The target is a bacterial NIL domain-containing protein. Its site is a largely helical surface that mixes charged and aromatic side chains, and the binder is an antibody Fv.

Target sequence: MKRVPARAGRARRGAVTRAKFYLTYPKALVKEPLIYQMSKKFDLGFNVRSASVSEEIGIIALELDGVQDEIDAAVAWFREHGVTVEPIEKNIIE

Starting design: VH: EVQLVQSGAEVKKPGSSVKVSCKASGYNFIYSFMHWVRQAPGQGLEWIGEILPLIDRTKYNQKFKDRATLTVDKSTSTAYMELSSLRSEDTAVYYCARMPLFGIDDRLDVWGQGTLVTVSS VL: DIQMTQSPSSVSASVGDRVTITCKASQSIYNNLAWYQQKPGKSPKLLIYKAGTLQSGVPSRFSDSGSGTDFTLTISSLQPEDFATYFCQQDESTPYTFGGGTKVEIK

Here is the predicted structure of the unmutated complex.
């Protein structure tokens, strides 16, 4: 897994935070490199915490690091592609 | 149909600034990146930077970081590129180009017509 | 920065010829390469993206091959409207960078 560091820009907005999600991929998206494509579009760090992928469904625990606006945009991006995105609350098992 | 229409040609003196506009139509403005690319006469293409209107976030080519400013006006679906401290080397055609936010690939699929900026004494 | 080295700088060809243009990246860009066509006085027009995906409305005589660092644009049978300058561009990482261009001329 490749971790992409935050890139230099004119200025960063807001505090960097960390948020965790379950991503559920339908069959049509199982073979698509969505996390990689997301990482190219948004100024975020990411870690894949776990993955369970079959021919029919993918379930990925994903951690995102960045300013909240970037995280929210990435979540919207995943949802627009048909990925179910569920926030992981504190104390939820990965 | 998607269109990007840029402001007209400008003649500027060294040391001044230029602000080029790019009015977008035919798509939801905030759900695409706007890129700026320039082309000096007889030369190749050079990426200046990008802005994502959804979250007002910019990235710049380091070469231009201290002189370029990218902004948007969401209410008019218009992107702006300002380049300050102009030099004769900044004489070029300046393009805006769209990259859709949604999709699993990056592509500059629609370009503006270009704005010639001439910097001369 | 990822440097894009494009060759040849120009090629003279006749209608019906196969034309091949190469583009080399200074480091792996995976399949994150696009090709553009530019005619004099006009803005660039996207032909191919993601190293192999043809943009809508682009004729099938245009194709590309390659991944990693070495990429090739092929025009299988050159048409009169194909005389133009062609650029490759990487979109793996910012700053996005372009090849120096290949001018395809009638000969």
């Amino acid at each position: 897994m490749k971790r992409v560091p935050a890139r230099a820009g004119r200025a960063r907005r807001g505090a960097v935070t960390r948020a965790k999600f379950y991503l559920t991929y339908p069959k049509a998206l199982v073979k698509e490199p969505l996390i990689y494509q997301m990482s190219k579009k948004f100024d975020l760090g990411f870690n894949v915490r776990s993955a369970s992928v079959s021919e029919e469904i993918g379930i990925i625990a994903l951690e995102l690091d960045g300013v909240q606006d970037e995280i929210d945009a990435a979540v919207a991006w995943f949802r627009e592609h048909g990925v179910t995105v569920e926030p992981i609350e504190k104390n939820i098992i990965e | 149909e998607v269109q990007l229409v840029q402001s007209g040609a400008e003649v500027k003196k060294p040391g001044s600034s230029v602000k080029v506009s790019c009015k977008a139509s035919g798509y939801n403005f905030i759900y695409s990146f706007m890129h700026w690319v320039r082309q000096a006469p007889g030369q190749g293409l050079e990426w200046i930077g990008e802005i994502l209107p959804l979250i007002d976030r910019t990235k710049y080519n380091q070469k231009f970081k201290d002189r370029a400013t990218l902004t948007v006006d969401k209410s008019t679906s218009t992107a702006y590129m300002e380049l300050s401290s102009l030099r004769s080397e900044d004489t070029a055609v300046y393009y805006c180009a769209r990259m859709p936010l949604f999709g699993i690939d990056d592509r500059l699929d629609v370009w503006g017509q270009g704005t010639l900026v001439t910097v001369s004494s | 920065d990822i440097q894009m080295t494009q060759s040849p700088s120009s090629v003279s060809a006749s209608v019906g010829d196969r034309v091949t243009i190469t583009c080399k990246a200074s480091q792996s860009i995976y399949n994150n390469l696009a090709w553009y066509q530019q005619k004099p006085g006009k803005s660039p027009k996207l032909l191919i993206y993601k190293a192999g995906t043809l943009q809508s409305g682009v004729p099938s005589r245009f194709s590309d091959s390659g991944s990693g660092t070495d990429f090739t644009l092929t025009i299988s049978s050159l048409q009169p409207e194909d005389f133009a300058t062609y650029f490759c561009q990487q979109d793996e990482s910012t700053p996005y960078t372009f090849g120096g261009g290949t001018k395809v001329e009638i000969k």

Nothing here is measured: structures and binding outcomes alike are computed predictions. Numbering is sequential along each chain. Each step makes one or more swaps in the incumbent, the best design so far.

## Step 1: Heavy-chain 103, light-chain 92

Heavy-chain Gly103→Tyr/light-chain Glu92→Val sends predicted binding up. The backbone hydrogen bond from heavy-chain 103 moves from target His81 to Lys41, while heavy-chain Phe102 picks up His81 and heavy-chain Leu101 releases Lys41. The valine gives up glutamate's hydrogen bond to target Tyr36 and only grazes it. Neither swap can be credited alone, and both carry forward.

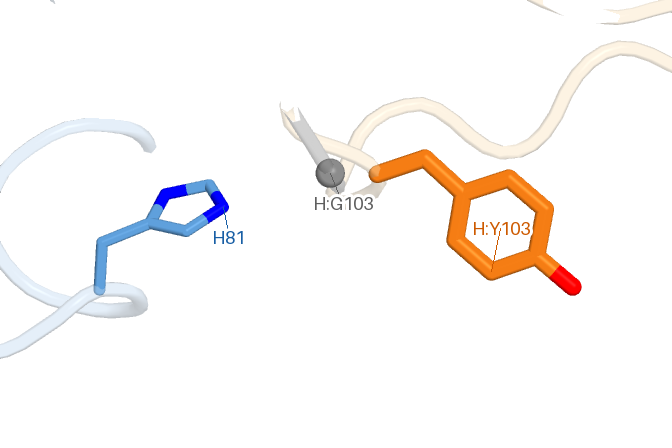
Heavy-chain Gly103→Tyr near target His81, with the old residue gray, the new one orange and the target blue. Each close-up shows one of several predicted models, with close polar atoms joined by dashes; only those that persist from model to model count as bonds in the text.

## Step 2: Heavy-chain 103

Predicted affinity after heavy-chain Tyr103→Asp is essentially unchanged. Both residues bond to target Lys41 through the backbone, which may explain why such different side chains serve equally. The incumbent keeps tyrosine.

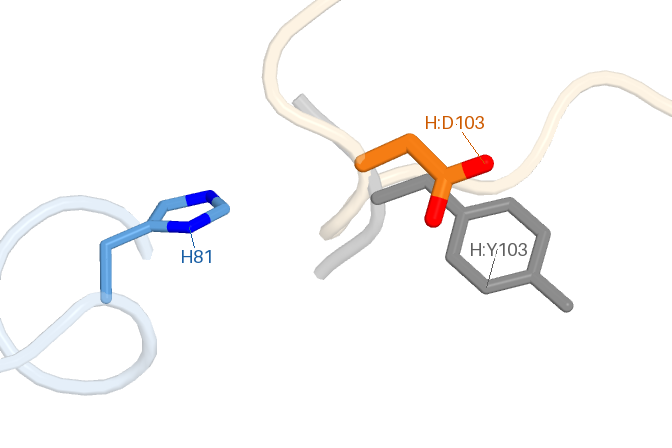
Heavy-chain Tyr103→Asp near target His81.

## Step 3: Heavy-chain 101 and 102

For heavy-chain Leu101→Tyr/Phe102→Lys, the prediction is a large loss of affinity. In the incumbent, leucine rests against target Phe42 and Trp77, and phenylalanine against Trp77 and Glu80. The variant cannot be placed reliably, but added bulk and charge plausibly disturb this hydrophobic packing.

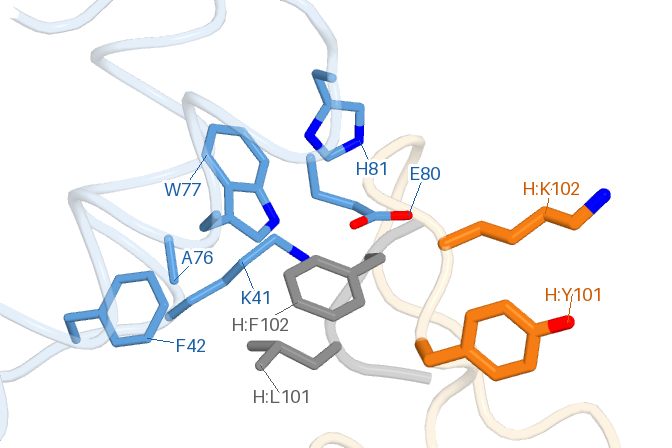
Heavy-chain Leu101→Tyr/Phe102→Lys, laid onto the earlier pose by target Phe42, Trp77 and Glu80.

## Step 4: Heavy-chain 52 and 57

Set against the incumbent, heavy-chain Leu52→Arg/Arg57→Gly is far inferior in modelled binding. The leucine only brushes target Phe42, whereas the original arginine forms a salt bridge with target Glu70 and bonds to the Lys41 backbone. Glycine has no side chain for either job, though the variant's contacts are unresolved and either swap could be responsible.

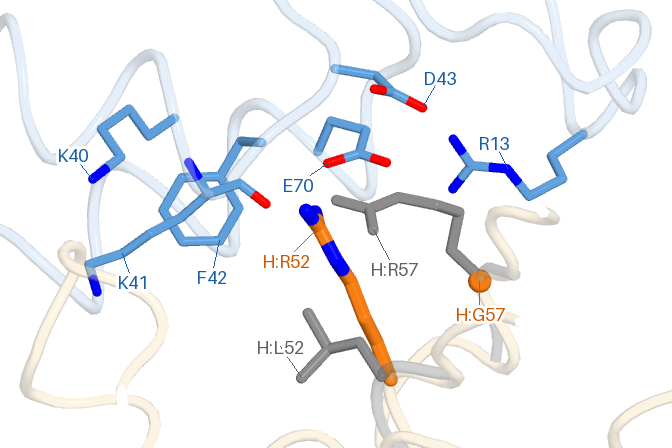
Heavy-chain Leu52→Arg/Arg57→Gly, laid onto the earlier pose by target Lys41, Phe42 and Glu70.

## Step 5: Heavy-chain 59

Modelling heavy-chain Lys59→Arg suggests better binding. Lysine hardly reaches target Asp43, but arginine makes a salt bridge with it and hydrogen bonds to the backbone of target Lys40 and Lys41. The charge is the same, so the gain probably comes from the broad guanidinium group, which can donate hydrogen bonds in several directions. This swap joins the incumbent.

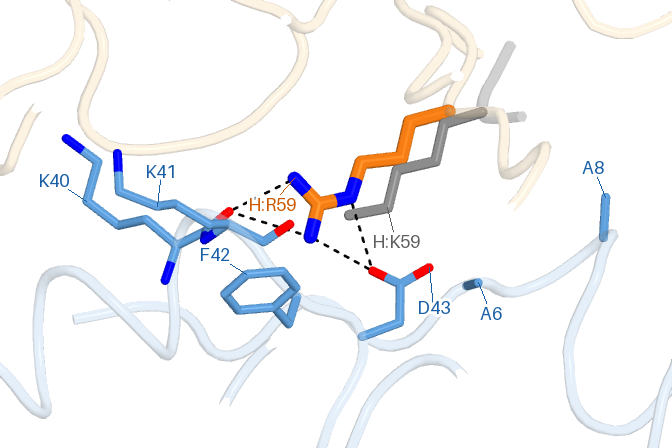
Heavy-chain Lys59→Arg with target Lys40, Lys41 and Asp43.

## Step 6: Heavy-chain 57, light-chain 94

Binding after heavy-chain Arg57→Asn/light-chain Thr94→Asp is expected to be much weaker. The incumbent's arginine now pairs with both target Asp43 and Glu70, while the threonine makes no lasting contact. Losing those salt bridges is the likelier cause, but there is no dependable structure to confirm it.

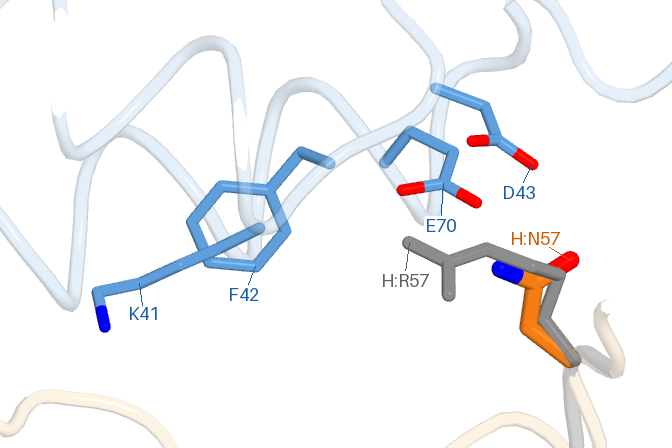
Heavy-chain Arg57→Asn, laid onto the earlier pose by target Asp43 and Glu70.

## Step 7: Heavy-chain 59, light-chain 91

Heavy-chain Arg59→Thr/light-chain Asp91→Leu sends predicted binding sharply down. The arginine normally pairs with target Asp43, and the aspartate with target Lys40. How the variant sits is uncertain, but neutral replacements can supply neither salt bridge, and either loss might matter.

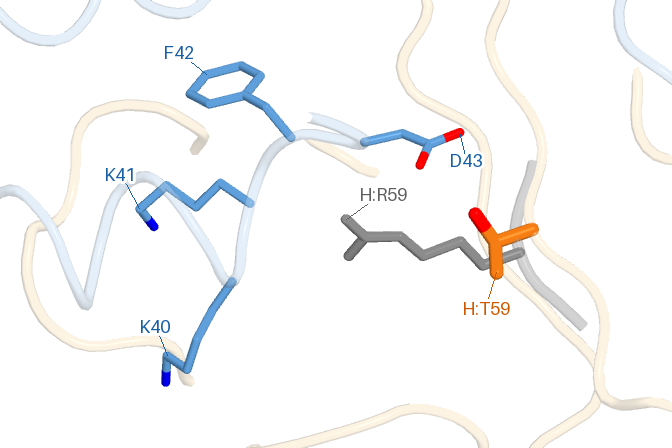
Heavy-chain Arg59→Thr with target Lys40, Lys41 and Asp43.

## Step 8: Heavy-chain 57 and 101

Computed affinity after heavy-chain Arg57→Leu/Leu101→Ile is greatly reduced. The first swap removes a charge facing target Asp43 and Glu70. The second branches the side chain closer to the backbone, which might spoil its fit against target Phe42 and Trp77. The effects cannot be separated, and no trustworthy pose emerges.

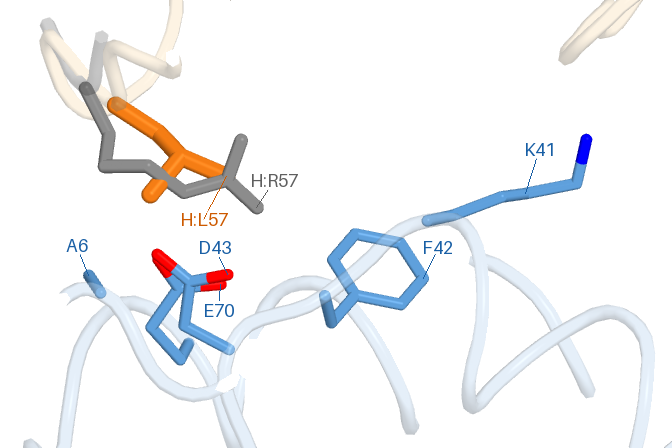
Heavy-chain Arg57→Leu, laid onto the earlier pose by target Asp43 and Glu70.

## Step 9: Heavy-chain 33 and 103

For heavy-chain Phe33→His/Tyr103→Leu, the predicted outcome is a large loss of affinity. Both original residues meet target Lys41, phenylalanine by packing and tyrosine by a backbone hydrogen bond. Since heavy-chain 103 tolerates aspartate, suspicion falls on the smaller, more polar histidine. Leucine is not cleared, however, and the new contacts are unknown.

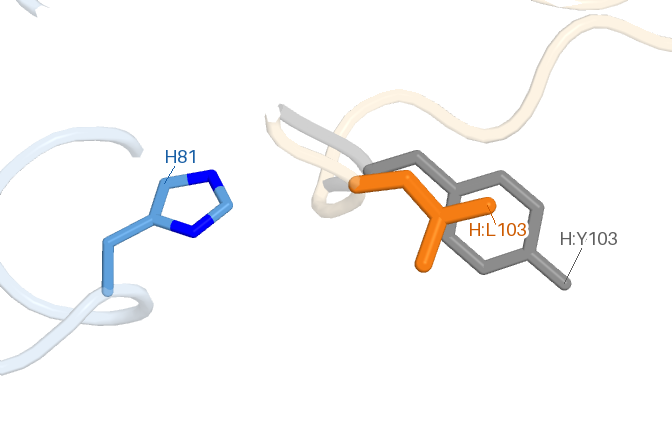
Heavy-chain Tyr103→Leu with target His81.

## Step 10: Heavy-chain 57

Compared with the incumbent, heavy-chain Arg57→Phe is far inferior in predicted binding. This swap isolates the position. Although the variant has no reliable placement, an aromatic ring cannot form arginine's salt bridges to target Asp43 and Glu70, so bulk alone appears insufficient.

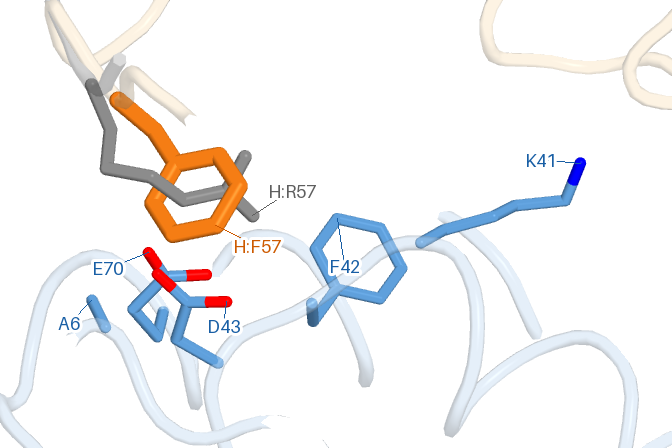
Heavy-chain Arg57→Phe, laid onto the earlier pose by target Asp43 and Glu70.

## Step 11: Heavy-chain 57 again

Modelling heavy-chain Arg57→Met suggests much poorer binding, again without a convincing pose. Methionine is long and flexible like arginine, but uncharged. The inference is that target Asp43, Glu70 and the Lys41 backbone need a positive, hydrogen-bonding tip.

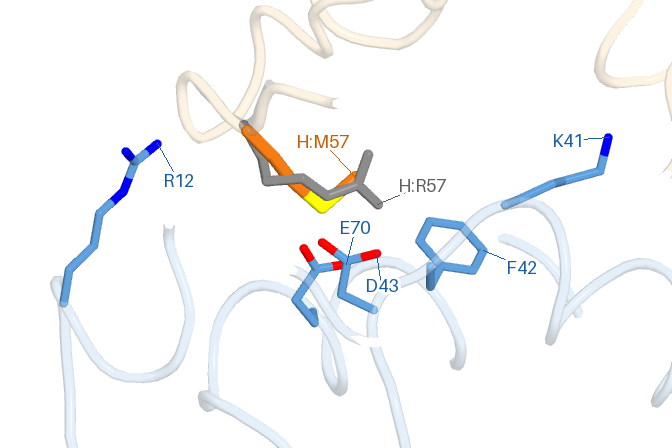
Heavy-chain Arg57→Met, laid onto the earlier pose by target Lys41, Asp43 and Glu70.

## Step 12: Light-chain 30

Expected binding after light-chain Tyr30→Lys is about the same. Neither side chain holds a steady contact with the target. Elsewhere, heavy-chain Tyr60 and Lys65 gain contacts with target Arg7, to no evident benefit, and the incumbent stays.

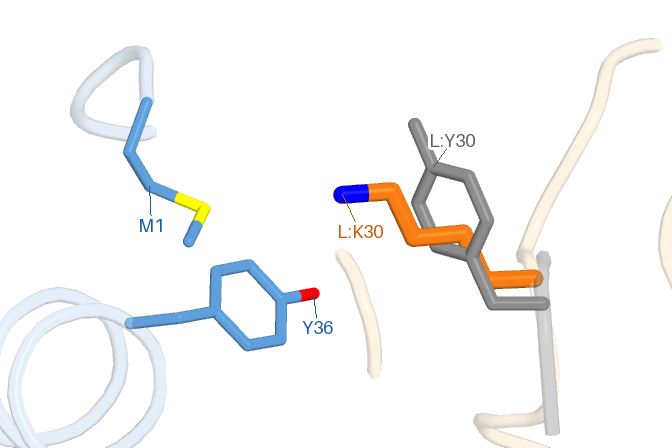
Light-chain Tyr30→Lys with target Met1 and Tyr36.

## Step 13: Heavy-chain 59, light-chain 92

Heavy-chain Arg59→His/light-chain Val92→Gln takes predicted binding far down. Histidine touches and hydrogen bonds to target Asp43, but lacks arginine's salt bridge and its bonds to the target backbone. Glutamine gains a hydrogen bond to target Tyr36, yet the pose shifts and heavy-chain Asp106 loses its salt bridge with target Lys40. The losses seem to outweigh the gains.

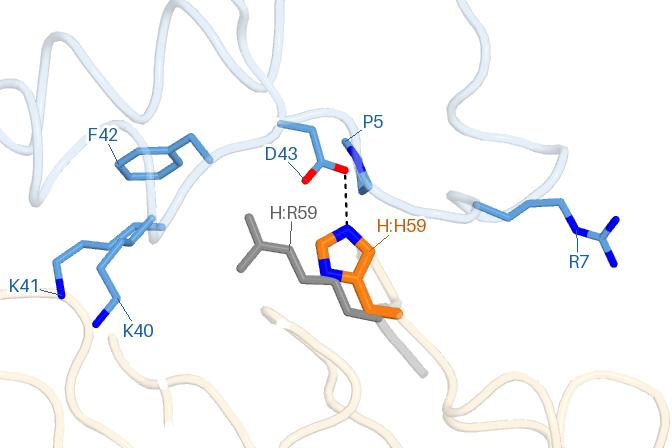
Heavy-chain Arg59→His with target Lys40, Lys41 and Asp43.

## Step 14: Heavy-chain 59, light-chain 94

Modelled affinity after heavy-chain Arg59→Asn/light-chain Thr94→Leu is greatly reduced. Asparagine gives up the bonds to target Lys40, Lys41 and Asp43 and merely skims Gly9 and Arg10. Light-chain 94 has no stable target contact before or after, so the missing arginine is the likelier explanation.

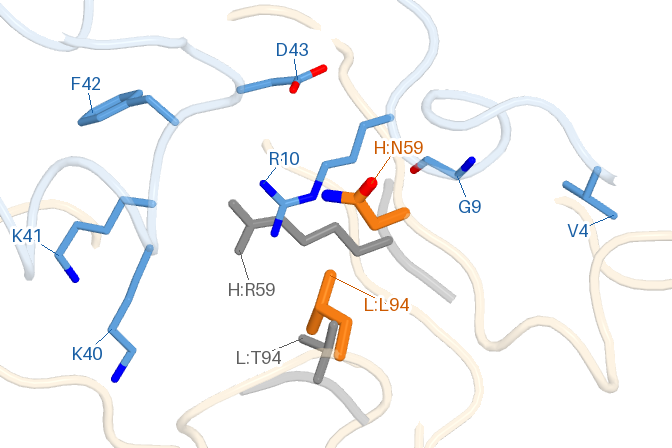
Heavy-chain Arg59→Asn/light-chain Thr94→Leu with target Gly9, Arg10, Lys40, Lys41 and Asp43.

## Step 15: Heavy-chain 59 and 102

For heavy-chain Arg59→Tyr/Phe102→Ile, a large loss of affinity is predicted. The swaps remove a charge facing target Asp43 and a ring lying against target Trp77 and Glu80. Either could explain the result, and the variant's position remains uncertain.

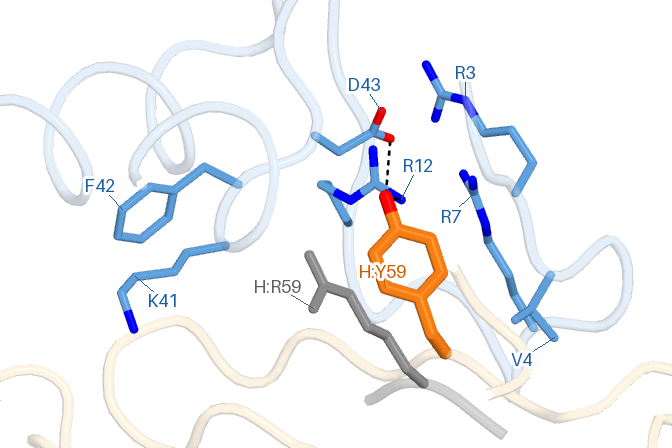
Heavy-chain Arg59→Tyr with target Lys41, Phe42 and Asp43.

## What the target wants

The best design combines heavy-chain Lys59→Arg/Gly103→Tyr with light-chain Glu92→Val. Its predicted binding is far better than the starting design's, with moderate confidence in the modelled interface.

Final design: VH: EVQLVQSGAEVKKPGSSVKVSCKASGYNFIYSFMHWVRQAPGQGLEWIGEILPLIDRTRYNQKFKDRATLTVDKSTSTAYMELSSLRSEDTAVYYCARMPLFYIDDRLDVWGQGTLVTVSS VL: DIQMTQSPSSVSASVGDRVTITCKASQSIYNNLAWYQQKPGKSPKLLIYKAGTLQSGVPSRFSDSGSGTDFTLTISSLQPEDFATYFCQQDVSTPYTFGGGTKVEIK

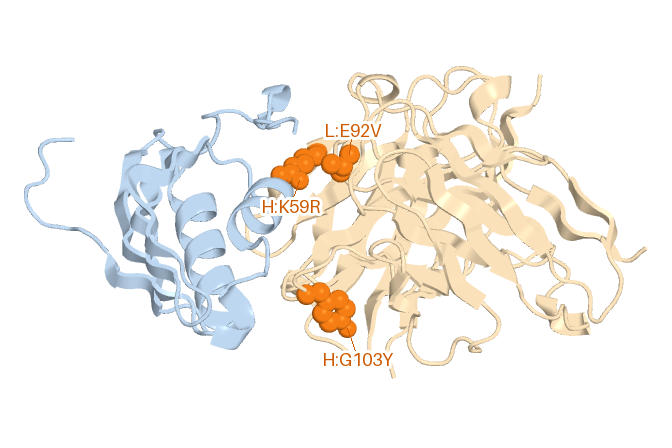
The final complex, with the target pale blue, the binder pale orange and the changed side chains as orange spheres.

The predictions favor arginine at heavy-chain 57 and 59, where the pair engages target Asp43, Glu70 and the backbone of Lys40 and Lys41. Single swaps support both choices, and at heavy-chain 59 even lysine does less well. The opposite charge pairing appears at heavy-chain Asp106, which meets target Lys40 and Lys41, and at light-chain Asp91, which meets Lys40. Neither acid is tested alone.

The favored design also keeps hydrophobic side chains: heavy-chain Leu101 and Phe102 around target Trp77, and heavy-chain Phe33 against target Lys41. The evidence for these comes from paired swaps. Heavy-chain Ile55 and Ile104 add packing and light-chain Asn32 adds hydrogen bonds, though none is varied.

Heavy-chain 103 accepts tyrosine or aspartate, and light-chain 30 tyrosine or lysine. The predictions argue most firmly against neutral replacements for the arginines, and more tentatively against reshaping or charging the cluster around target Trp77.